The starting design is an antibody Fv that sits against loops and strands of UbiE, a ubiquinone/menaquinone biosynthesis C-methyltransferase from Actinomycetes. All structures and binding outcomes described here are computed predictions, not measurements.

Target sequence: MQADAGALPFADGSFDLACSAYGALPFVADPVQVLREVRRVLRPGGRFVFSVTHPIRWAFPDEPGPEGLSVAASYFDRTPYVEQDEQGRAVYVEHHRTLGDRVRDVVAAGLRLVDLVEPEWPAWNSQEWGGWSPLRGNLIPGTAIFVCVRDQ

Starting design: VH: QVQLVQSGAEVKKPGASVKVSCKASGYDFTKHFIHWVRQAPGQGLEWMGYIFPYNGFTKYHQNFKDRVTMTRDTSISTAYMELSRLRSDDTAVYYCARMPRRPYYGGFLFYWGQGTTVTVSS VL: DIVMSQSPSSLSASVGDRVTITCKSSQSLLVIMFGKNGLAWYQQKPGKSPKLLIYWASTRASGVPDRFSGSGSGTDFTLTISSLQPEDFATYYCQQGMGTTTFGQGTKLEIK

Structure prediction before any mutation:
Amino acid sequence: MQADAGALPFADGSFDLACSAYGALPFVADPVQVLREVRRVLRPGGRFVFSVTHPIRWAFPDEPGPEGLSVAASYFDRTPYVEQDEQGRAVYVEHHRTLGDRVRDVVAAGLRLVDLVEPEWPAWNSQEWGGWSPLRGNLIPGTAIFVCVRDQ
Amino acid sequence: QVQLVQSGAEVKKPGASVKVSCKASGYDFTKHFIHWVRQAPGQGLEWMGYIFPYNGFTKYHQNFKDRVTMTRDTSISTAYMELSRLRSDDTAVYYCARMPRRPYYGGFLFYWGQGTTVTVSS
Amino acid sequence: DIVMSQSPSSLSASVGDRVTITCKSSQSLLVIMFGKNGLAWYQQKPGKSPKLLIYWASTRASGVPDRFSGSGSGTDFTLTISSLQPEDFATYYCQQGMGTTTFGQGTKLEIK
């Protein structure tokens, strides 16, 4: 991702398609501005497809076993998650947005939401990584994919 | 700032138990896994297991599962590792380490305690 | 367990040299969800706790000088120090975090 996704270095109407896989949106305080810039660089009829960690996961511990299926935080608590380095500088900032928040951001940016896809856990995937596991993945969604169109 | 401060050095006899503490500060203790890793003198790093402090869930390496107990006290933000039936080859520095809360960083140990030297000798 | 094998066990080099350390895993470390490899590199100086250098095989941790770089995928990984400095005298470990955690046996880097 560019250093400032709120001001993309591209001309208006430059692209038919833009994609972001687990990209900038959770990491910015103003996701609407990022989405407006994406809209600006798409031509009319252009599409923006992006994925994020599913918002429902905010309410659960990142634990791969059965206890990771118990609610441990409020889904509505929008306090940012911050990791810091040894000098106290932020090295990771994540801004929680509910699913409804994401839909409203897309609409506020002037994009039309065409589809919202919540992929199911593939039967062949036996991997565990952090809180990602077959147990949790088969019971709560891990990914939300937003399919957006610029109409005008 | 994130800190993990461990208890002081221990000298133990074979057959005894040792309980090492790891006091966390600068973050929400309940939301981050705590790993335990040991290092025998002149040797490499050996992962012992982890605990998730929110609910106490543990996963132990096979080599330790019948001798190690990892616990925590959330009221004082402290994790514990207890190793029983000590033998001389348990002489090592024992570290606690923390990984980030989010799944993206899930297996990586960003923060380490200073280590606790445990010496097992007759 | 996923076995992690480092090579070499030790090496000596001069300040300014380019050094490489390799790490092989017994299984692929590709994390399907993220399309990245669950491999980290740590530096440990004598008497100190390990310090994370590289995660996701190639991403430098905060505050790590850009002379350190990681590369590789699947089962074969490399740590490179492009211009060795006196403070780089240490032991280096690779690590996989796929469900459980396994470290390589370590590579001791001695500066001539």
């Amino acid at each position: 991702m560019q250093a400032d996704a709120g001001a993309l270095p591209f001309a208006d109407g430059s692209f038919d398609l833009a994609c972001s896989a687990y990209g900038a949106l959770p990491f910015v305080a103003d996701p609407v501005q990022v989405l407006r810039e994406v809209r600006r660089v798409l031509r009319p009829g252009g599409r923006f497809v992006f994925s994020v960690t599913h918002p429902i996961r905010w309410a659960f511990p990142d634990e791969p076993g059965p206890e990771g299926l118990s609610v441990a935080a409020s889904y509505f608590d929008r306090t940012p998650y911050v990791e810091q380095d040894e000098q106290g500088r932020a090295v990771y900032v994540e801004h929680h947005r509910t699913l409804g928040d994401r839909v409203r951001d897309v609409v506020a940016a002037g994009l039309r939401l065409v589809d919202l896809v919540e992929p199911e856990w593939p039967a062949w995937n036996s991997q565990e990584w952090g809180g990602w596991s077959p147990l949790r993945g088969n019971l709560i969604p891990g990914t939300a994919i937003f399919v957006c169109v610029r109409d005008q | 700032q994130v800190q993990l401060v461990q208890s002081g050095a221990e000298v133990k006899k074979p057959g005894a138990s040792v309980k090492v503490s790891c006091k966390a500060s600068g973050y929400d203790f309940t939301k981050h896994f705590i790993h335990w890793v040991r290092q025998a003198p002149g040797q490499g790093l050996e992962w012992m297991g982890y605990i998730f402090p929110y609910n106490g869930f543990t996963k132990y390496h096979q080599n330790f599962k019948d001798r190690v107990t990892m616990t925590r006290d959330t009221s004082i933000s402290t994790a514990y590792m207890e190793l029983s039936r000590l033998r001389s080859d348990d002489t090592a520095v024992y570290y606690c380490a923390r990984m980030p809360r989010r799944p993206y960083y899930g297996g990586f140990l960003f923060y380490w305690g200073q280590g606790t030297t445990v010496t097992v000798s007759s | 367990d996923i076995v992690m094998s480092q090579s070499p066990s030790s090496l000596s080099a001069s300040v300014g040299d380019r050094v490489t350390i390799t790490c092989k895993s017994s299984q692929s470390l590709l994390v399907i969800m993220f399309g990245k490899n669950g491999l980290a590199w740590y530096q440990q100086k004598p008497g100190k706790s390990p310090k994370l250098l590289i995660y996701w095989a190639s991403t430098r941790a905060s505050g790590v000088p850009d002379r350190f770089s990681g590369s590789g995928s699947g089962t074969d990984f490399t740590l490179t120090i492009s211009s060795l400095q006196p403070e780089d005298f240490a032991t280096y470990y690779c690590q996989q975090g796929m469900g459980t955690t396994t470290f390589g046996q370590g590579t001791k880097l001695e500066i001539k």

Numbering is sequential along each chain. Binder residues are marked heavy or light, and unmarked residues belong to the target. Heavy CDR-H3 lies across strand residues Y81, E83, Y92 and E94, with salt bridges from heavy R98 to E83 and from heavy R102 to E94. CDR-H1 and CDR-H2 cover the loop from P61 to E63, while the light chain gathers around W124, Q127, W129 and W132. Each trial mutates the reference, meaning the best design so far, and is compared with it.

## Trial 1: heavy Y111R

With heavy Y111R, predicted binding is weaker. The tyrosine, at the end of CDR-H3, hydrogen-bonds to E83 and the backbone of Q84, whereas arginine only grazes D85 and E86. A positive charge near these acidic residues apparently cannot replace well-placed hydrogen bonds. The starting design remains the reference.

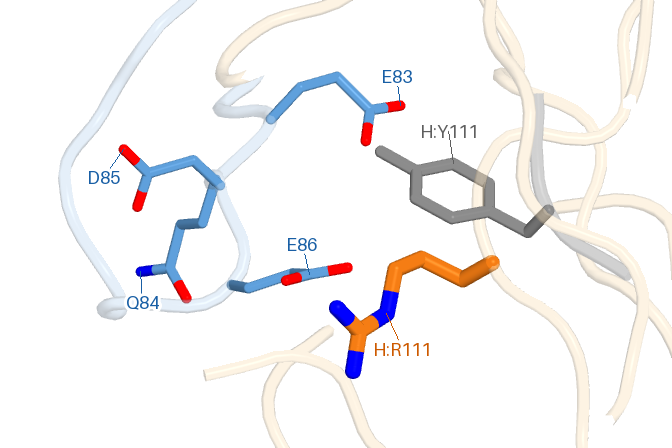
Heavy Y111R near E83, Q84, D85 and E86, with the old side chain gray, the new one orange and target residues blue. Only one of the repeated predictions is pictured each time, with dashes for its possible hydrogen bonds; some don't hold up in repeat predictions, and the text doesn't count them.

## Trial 2: heavy P103F

Heavy P103F leaves predicted affinity about the same. This CDR-H3 proline rests against D62 and W132, with a backbone hydrogen bond to W129. Phenylalanine instead leans on W129 and bonds through its backbone to D62. The exchange seems to be an even one, and proline stays.

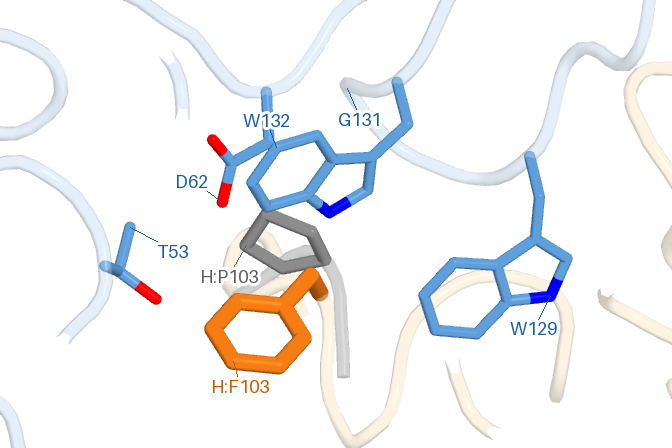
Heavy P103F with target D62, W129 and W132.

## Trial 3: heavy R102G

The heavy R102G variant ranks about level with the reference and is not kept. Arginine's contacts with W58, Y81 and Y92 disappear, along with its salt bridge to E94. Glycine makes a backbone hydrogen bond to D62, and heavy Y104 gains contact with Y22 and F27, which may offset the loss.

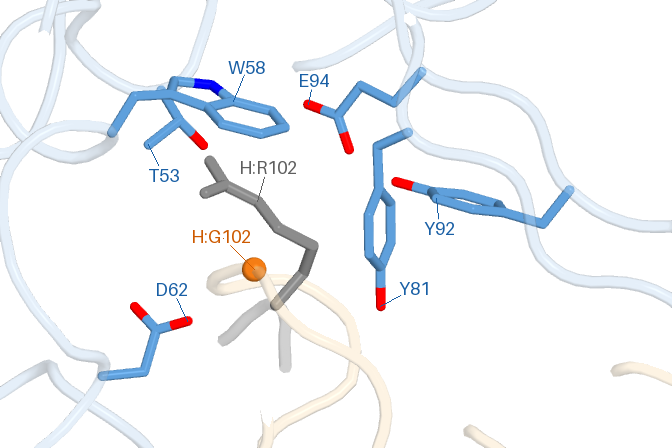
Heavy R102G among target W58, D62, Y81, Y92 and E94.

## Trial 4: light M33G

Predicted binding is essentially unchanged by light M33G. The CDR-L1 methionine touches W132, while glycine has no lasting partner. That contact may be worth little, or gains elsewhere, such as heavy Y54 meeting A73, may compensate. Methionine is retained.

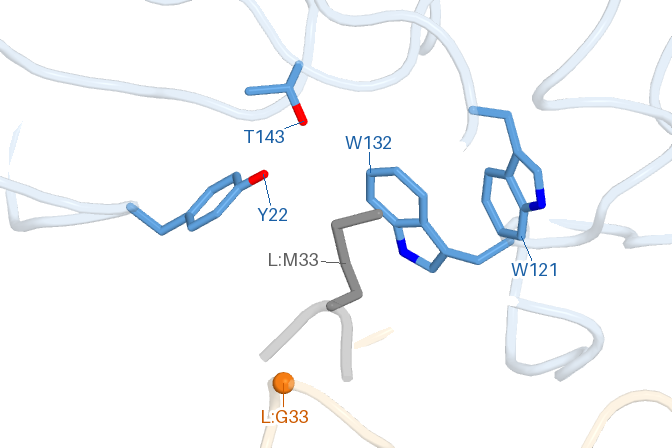
Light M33G near target Y22, W121, W132 and T143.

## Trial 5: light N37S

Light N37S lowers predicted affinity and is dropped. Neither side chain at this CDR-L1 position holds a steady contact with the target, so direct contacts do not explain the result. The effect may be indirect, since heavy F33 parts from E63 and heavy Y111 loses its hydrogen bond to E83.

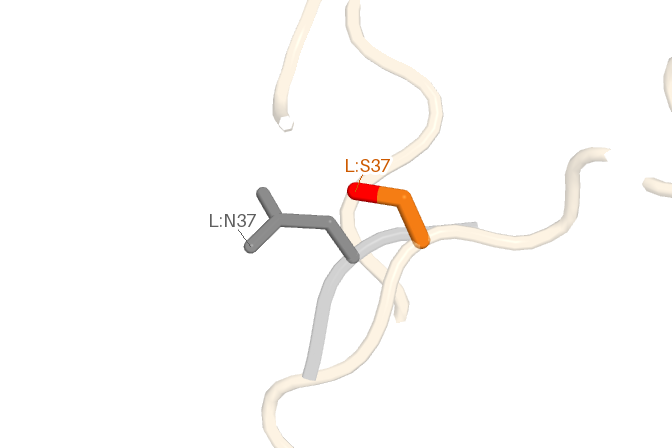
Light N37S, with no target residue near enough to be drawn.

## Trial 6: heavy Y105L

With heavy Y105L, the modelled interaction gets stronger. Both residues lie against Y92 from CDR-H3. Nearby, heavy P103 trades contact with W132 for contact with W129, though it loses its backbone hydrogen bond there, and light F34 reaches Y22. The smaller leucine may preserve the nonpolar contact while letting the loops settle better. This variant becomes the reference.

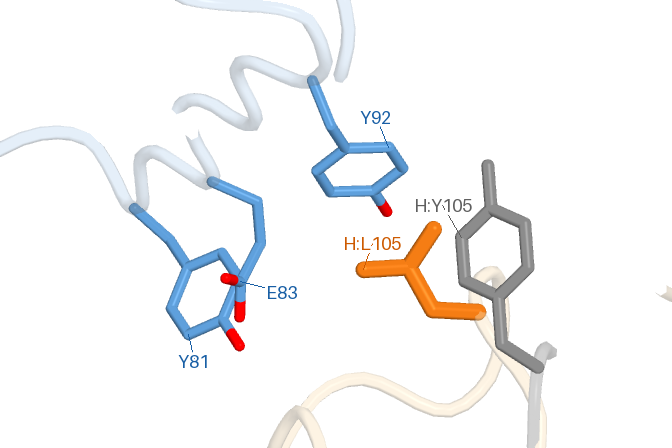
Heavy Y105L beside target Y81, E83 and Y92.

## Trial 7: heavy Y111Q

Heavy Y111Q ranks worse than the new reference. Glutamine can form hydrogen bonds, but here it merely brushes E83 and does not reproduce tyrosine's bonds to E83 and the Q84 backbone. Together with the arginine result, this suggests that the reach and rigidity of the ring matter more than polarity alone. Tyrosine stays.

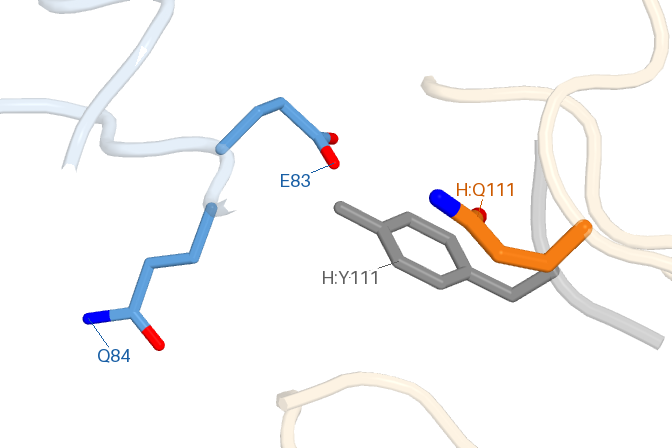
Heavy Y111Q next to target E83 and Q84.

## Trial 8: light I32V

Light I32V makes no appreciable difference to predicted affinity. Valine, shorter by a carbon, gives up contact with W124 but keeps the backbone hydrogen bond from CDR-L1 to Q127. The extra reach of isoleucine appears to add little. The reference is unchanged.

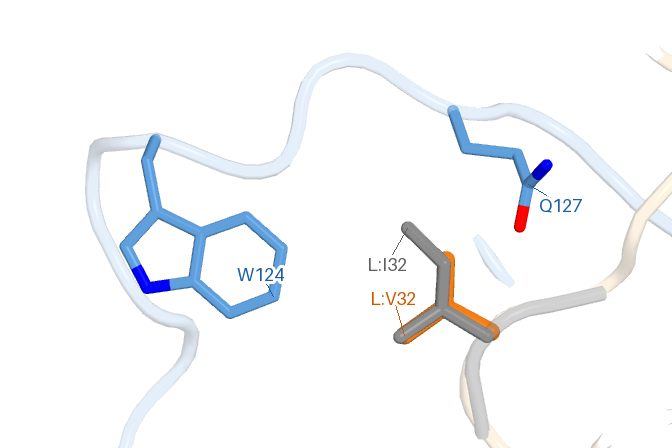
Light I32V with target W124 and Q127.

## Trial 9: heavy R102S

Predicted affinity increases with heavy R102S. Serine still touches W58 and Y81, and it replaces the salt bridge to E94 with a hydrogen bond. Heavy R101 gains contact with W58, and heavy P103 regains W132. A small polar residue plausibly relieves crowding while offering a hydroxyl that glycine lacks. The mutation is carried forward alongside heavy Y105L.

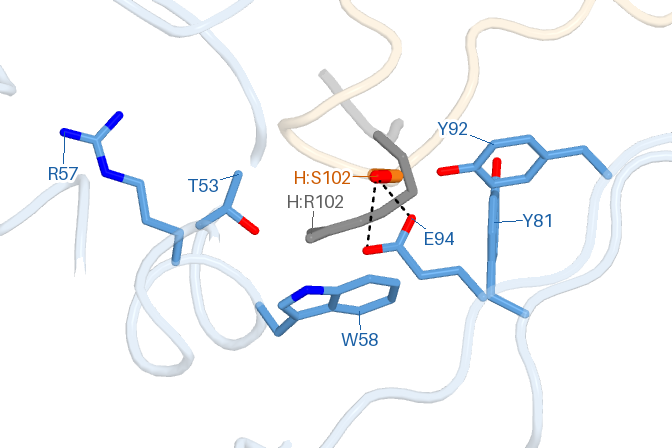
Heavy R102S among target W58, Y81, Y92 and E94.

## Trial 10: light G38L

Light G38L makes predicted binding stronger and joins the reference. Glycine at this CDR-L1 position hardly reaches W129, whereas leucine sits against it, and no other contacts change. The likely benefit is fuller enclosure of a tryptophan already bordered by several light-chain side chains.

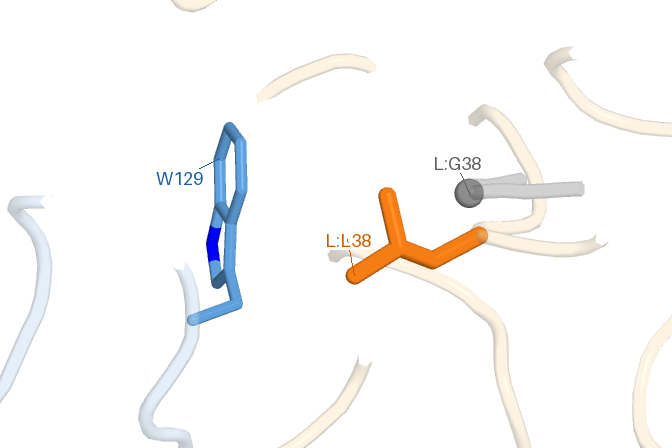
Light G38L beside target W129.

## Trial 11: heavy M99L

The modelled interaction gets weaker with heavy M99L, so methionine stays. It has only a glancing contact with D62, and leucine has no steady one, which explains little. Branching may reshape CDR-H3: heavy S102 leaves Y81 and heavy P103 leaves W129, although both find other partners.

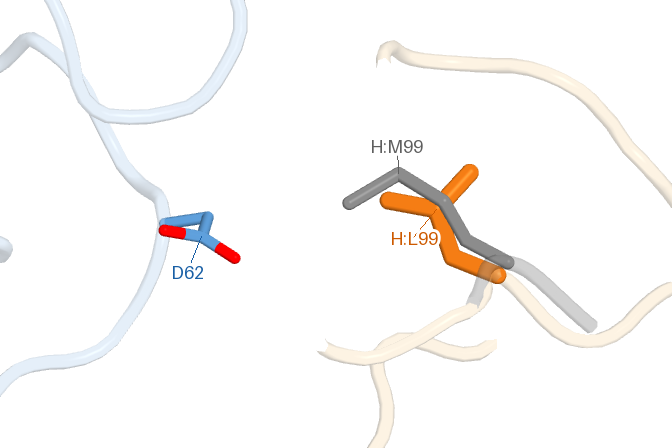
Heavy M99L near target D62.

## Trial 12: light L38N

Light L38N ranks about the same as the reference, which keeps leucine. Asparagine only skims W129, yet there is no clear penalty. Close hydrophobic packing is therefore unlikely to be the whole reason for leucine's advantage over glycine. Simply having a side chain here may steady the loop.

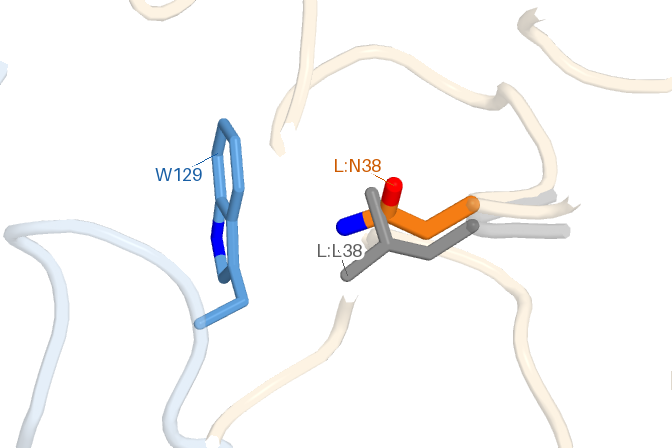
Light L38N beside target W129.

## Trial 13: heavy Y54H

After heavy Y54H, predicted affinity holds roughly steady. Histidine lies against A72 from CDR-H2 just as tyrosine does, suggesting that either ring is enough to cover this small methyl side chain. The mutation is not adopted.

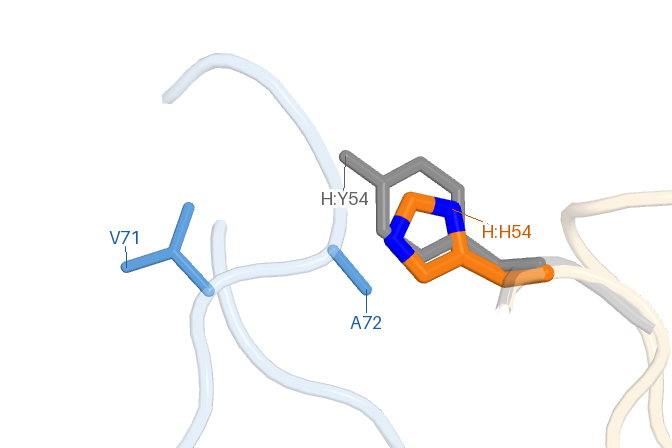
Heavy Y54H with target V71 and A72.

## Trial 14: heavy S102R

Heavy S102R, a return to the starting residue, makes predicted affinity far lower. Serine in the current reference hydrogen-bonds to Y92 and E94. Arginine restores the salt bridge and broad aromatic contact, but heavy R101 loses W58, heavy P103 loses W129 and light I32 loses W124. Its bulk seems to cost the surrounding interface more than its charge repays. Serine is kept.

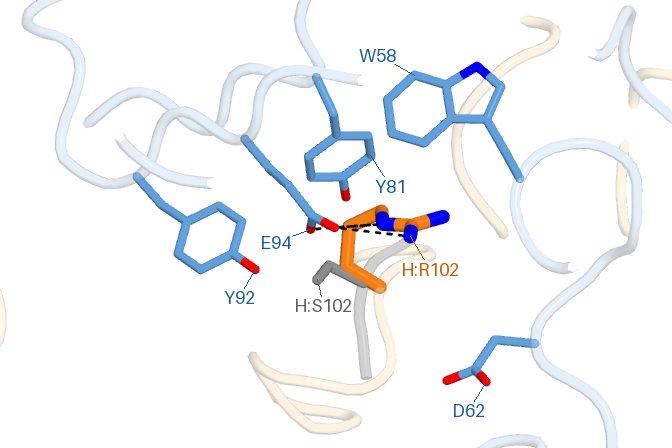
Heavy S102R among target W58, Y81, Y92 and E94.

## Trial 15: heavy Y104D

Predicted binding is much weaker with heavy Y104D, which is discarded. The CDR-H3 tyrosine nestles against F27, T53 and E94 and hydrogen-bonds to the side chain and backbone of T53. Aspartate still bonds to T53, but it loses the ring's contacts and brings a negative charge close to E94. Lost packing and repulsion probably both contribute.

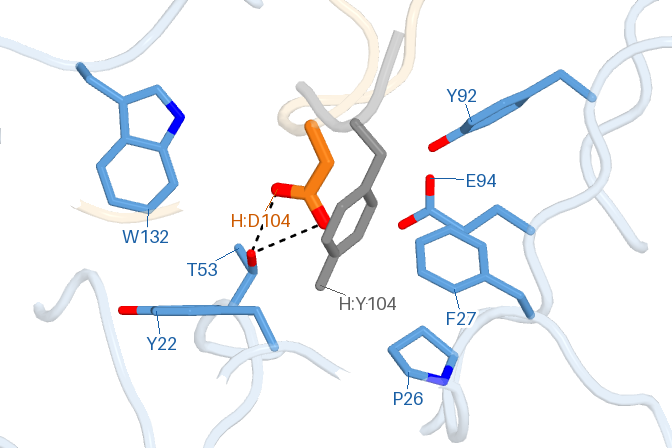
Heavy Y104D with target F27, T53, E94 and their neighbors.

## Trial 16: light I32V

Tried on the current reference, light I32V again leaves the modelled interaction about as strong. This time valine keeps both the W124 contact and the backbone hydrogen bond to Q127, losing only the packing against Q127. Either branched residue appears adequate, and isoleucine remains.

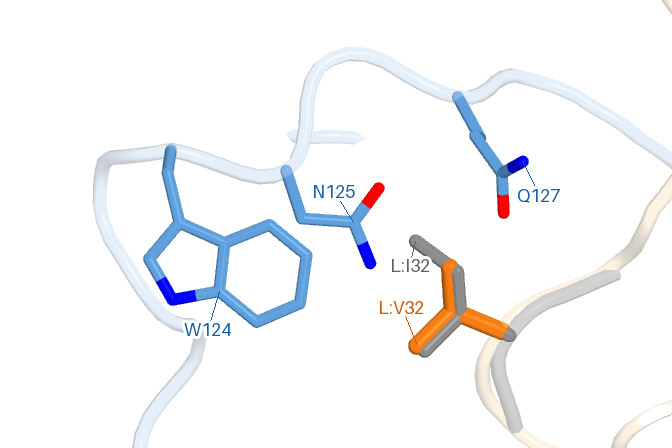
Light I32V near target W124, N125 and Q127.

## Trial 17: heavy R98T

With heavy R98T, predicted affinity decreases sharply. The arginine at the base of CDR-H3 forms a salt bridge with E83, while the short, neutral threonine makes no stable target contact. Heavy R101 also loses its hold on W58 and Y81, so the arginine may help position the loop as well as pair with the charge. It is retained.

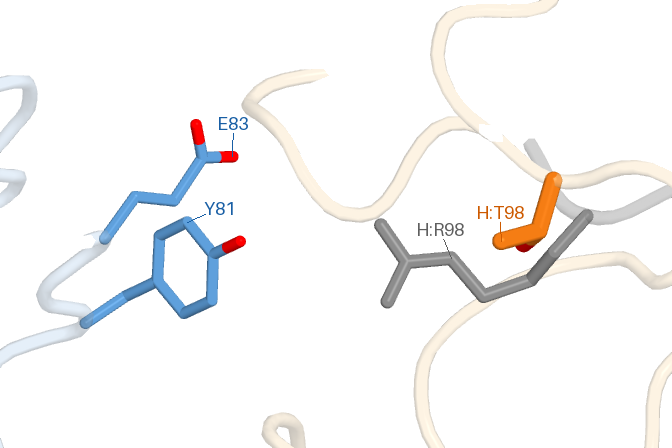
Heavy R98T near target Y81 and E83.

## The resulting design

The best design combines heavy Y105L, heavy R102S and light G38L. It ranks far better than the start, and its interface is predicted with confidence.

Final design: VH: QVQLVQSGAEVKKPGASVKVSCKASGYDFTKHFIHWVRQAPGQGLEWMGYIFPYNGFTKYHQNFKDRVTMTRDTSISTAYMELSRLRSDDTAVYYCARMPRSPYLGGFLFYWGQGTTVTVSS VL: DIVMSQSPSSLSASVGDRVTITCKSSQSLLVIMFGKNLLAWYQQKPGKSPKLLIYWASTRASGVPDRFSGSGSGTDFTLTISSLQPEDFATYYCQQGMGTTTFGQGTKLEIK

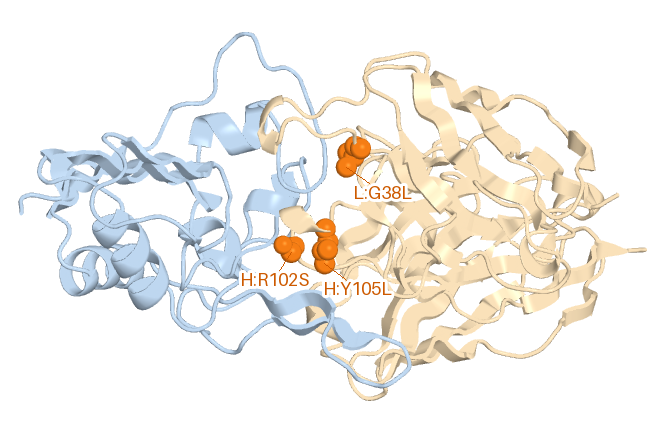
The whole final complex, with the target pale blue, the binder pale orange and side chains that differ from the start as orange spheres.

Against this target, the predictions favor a CDR-H3 fitted closely to the acidic and aromatic residues of the strands. They favor arginine at heavy 98 to pair with E83, tyrosine at heavy 104 to lie against F27 and bond to T53, and tyrosine at heavy 111 to reach E83 and the Q84 backbone. Between these anchors, smaller residues do better: serine at heavy 102 for hydrogen bonds to Y92 and E94, and leucine at heavy 105 against Y92.

In the light chain, the favored arrangement surrounds W129 with nonpolar side chains and makes backbone hydrogen bonds to Q127 and E128. Light 38 does better with leucine than with glycine, and asparagine serves about as well as leucine. Heavy 54, heavy 103, light 32 and light 33 tolerate the substitutions tried.

The predictions argue most strongly against an acidic residue at heavy 104, a bulky arginine at heavy 102 and loss of the heavy 98 salt bridge. They also disfavor the replacements tried for heavy Y111, and those for heavy M99 and light N37, which seem to matter despite having little or no contact with the target.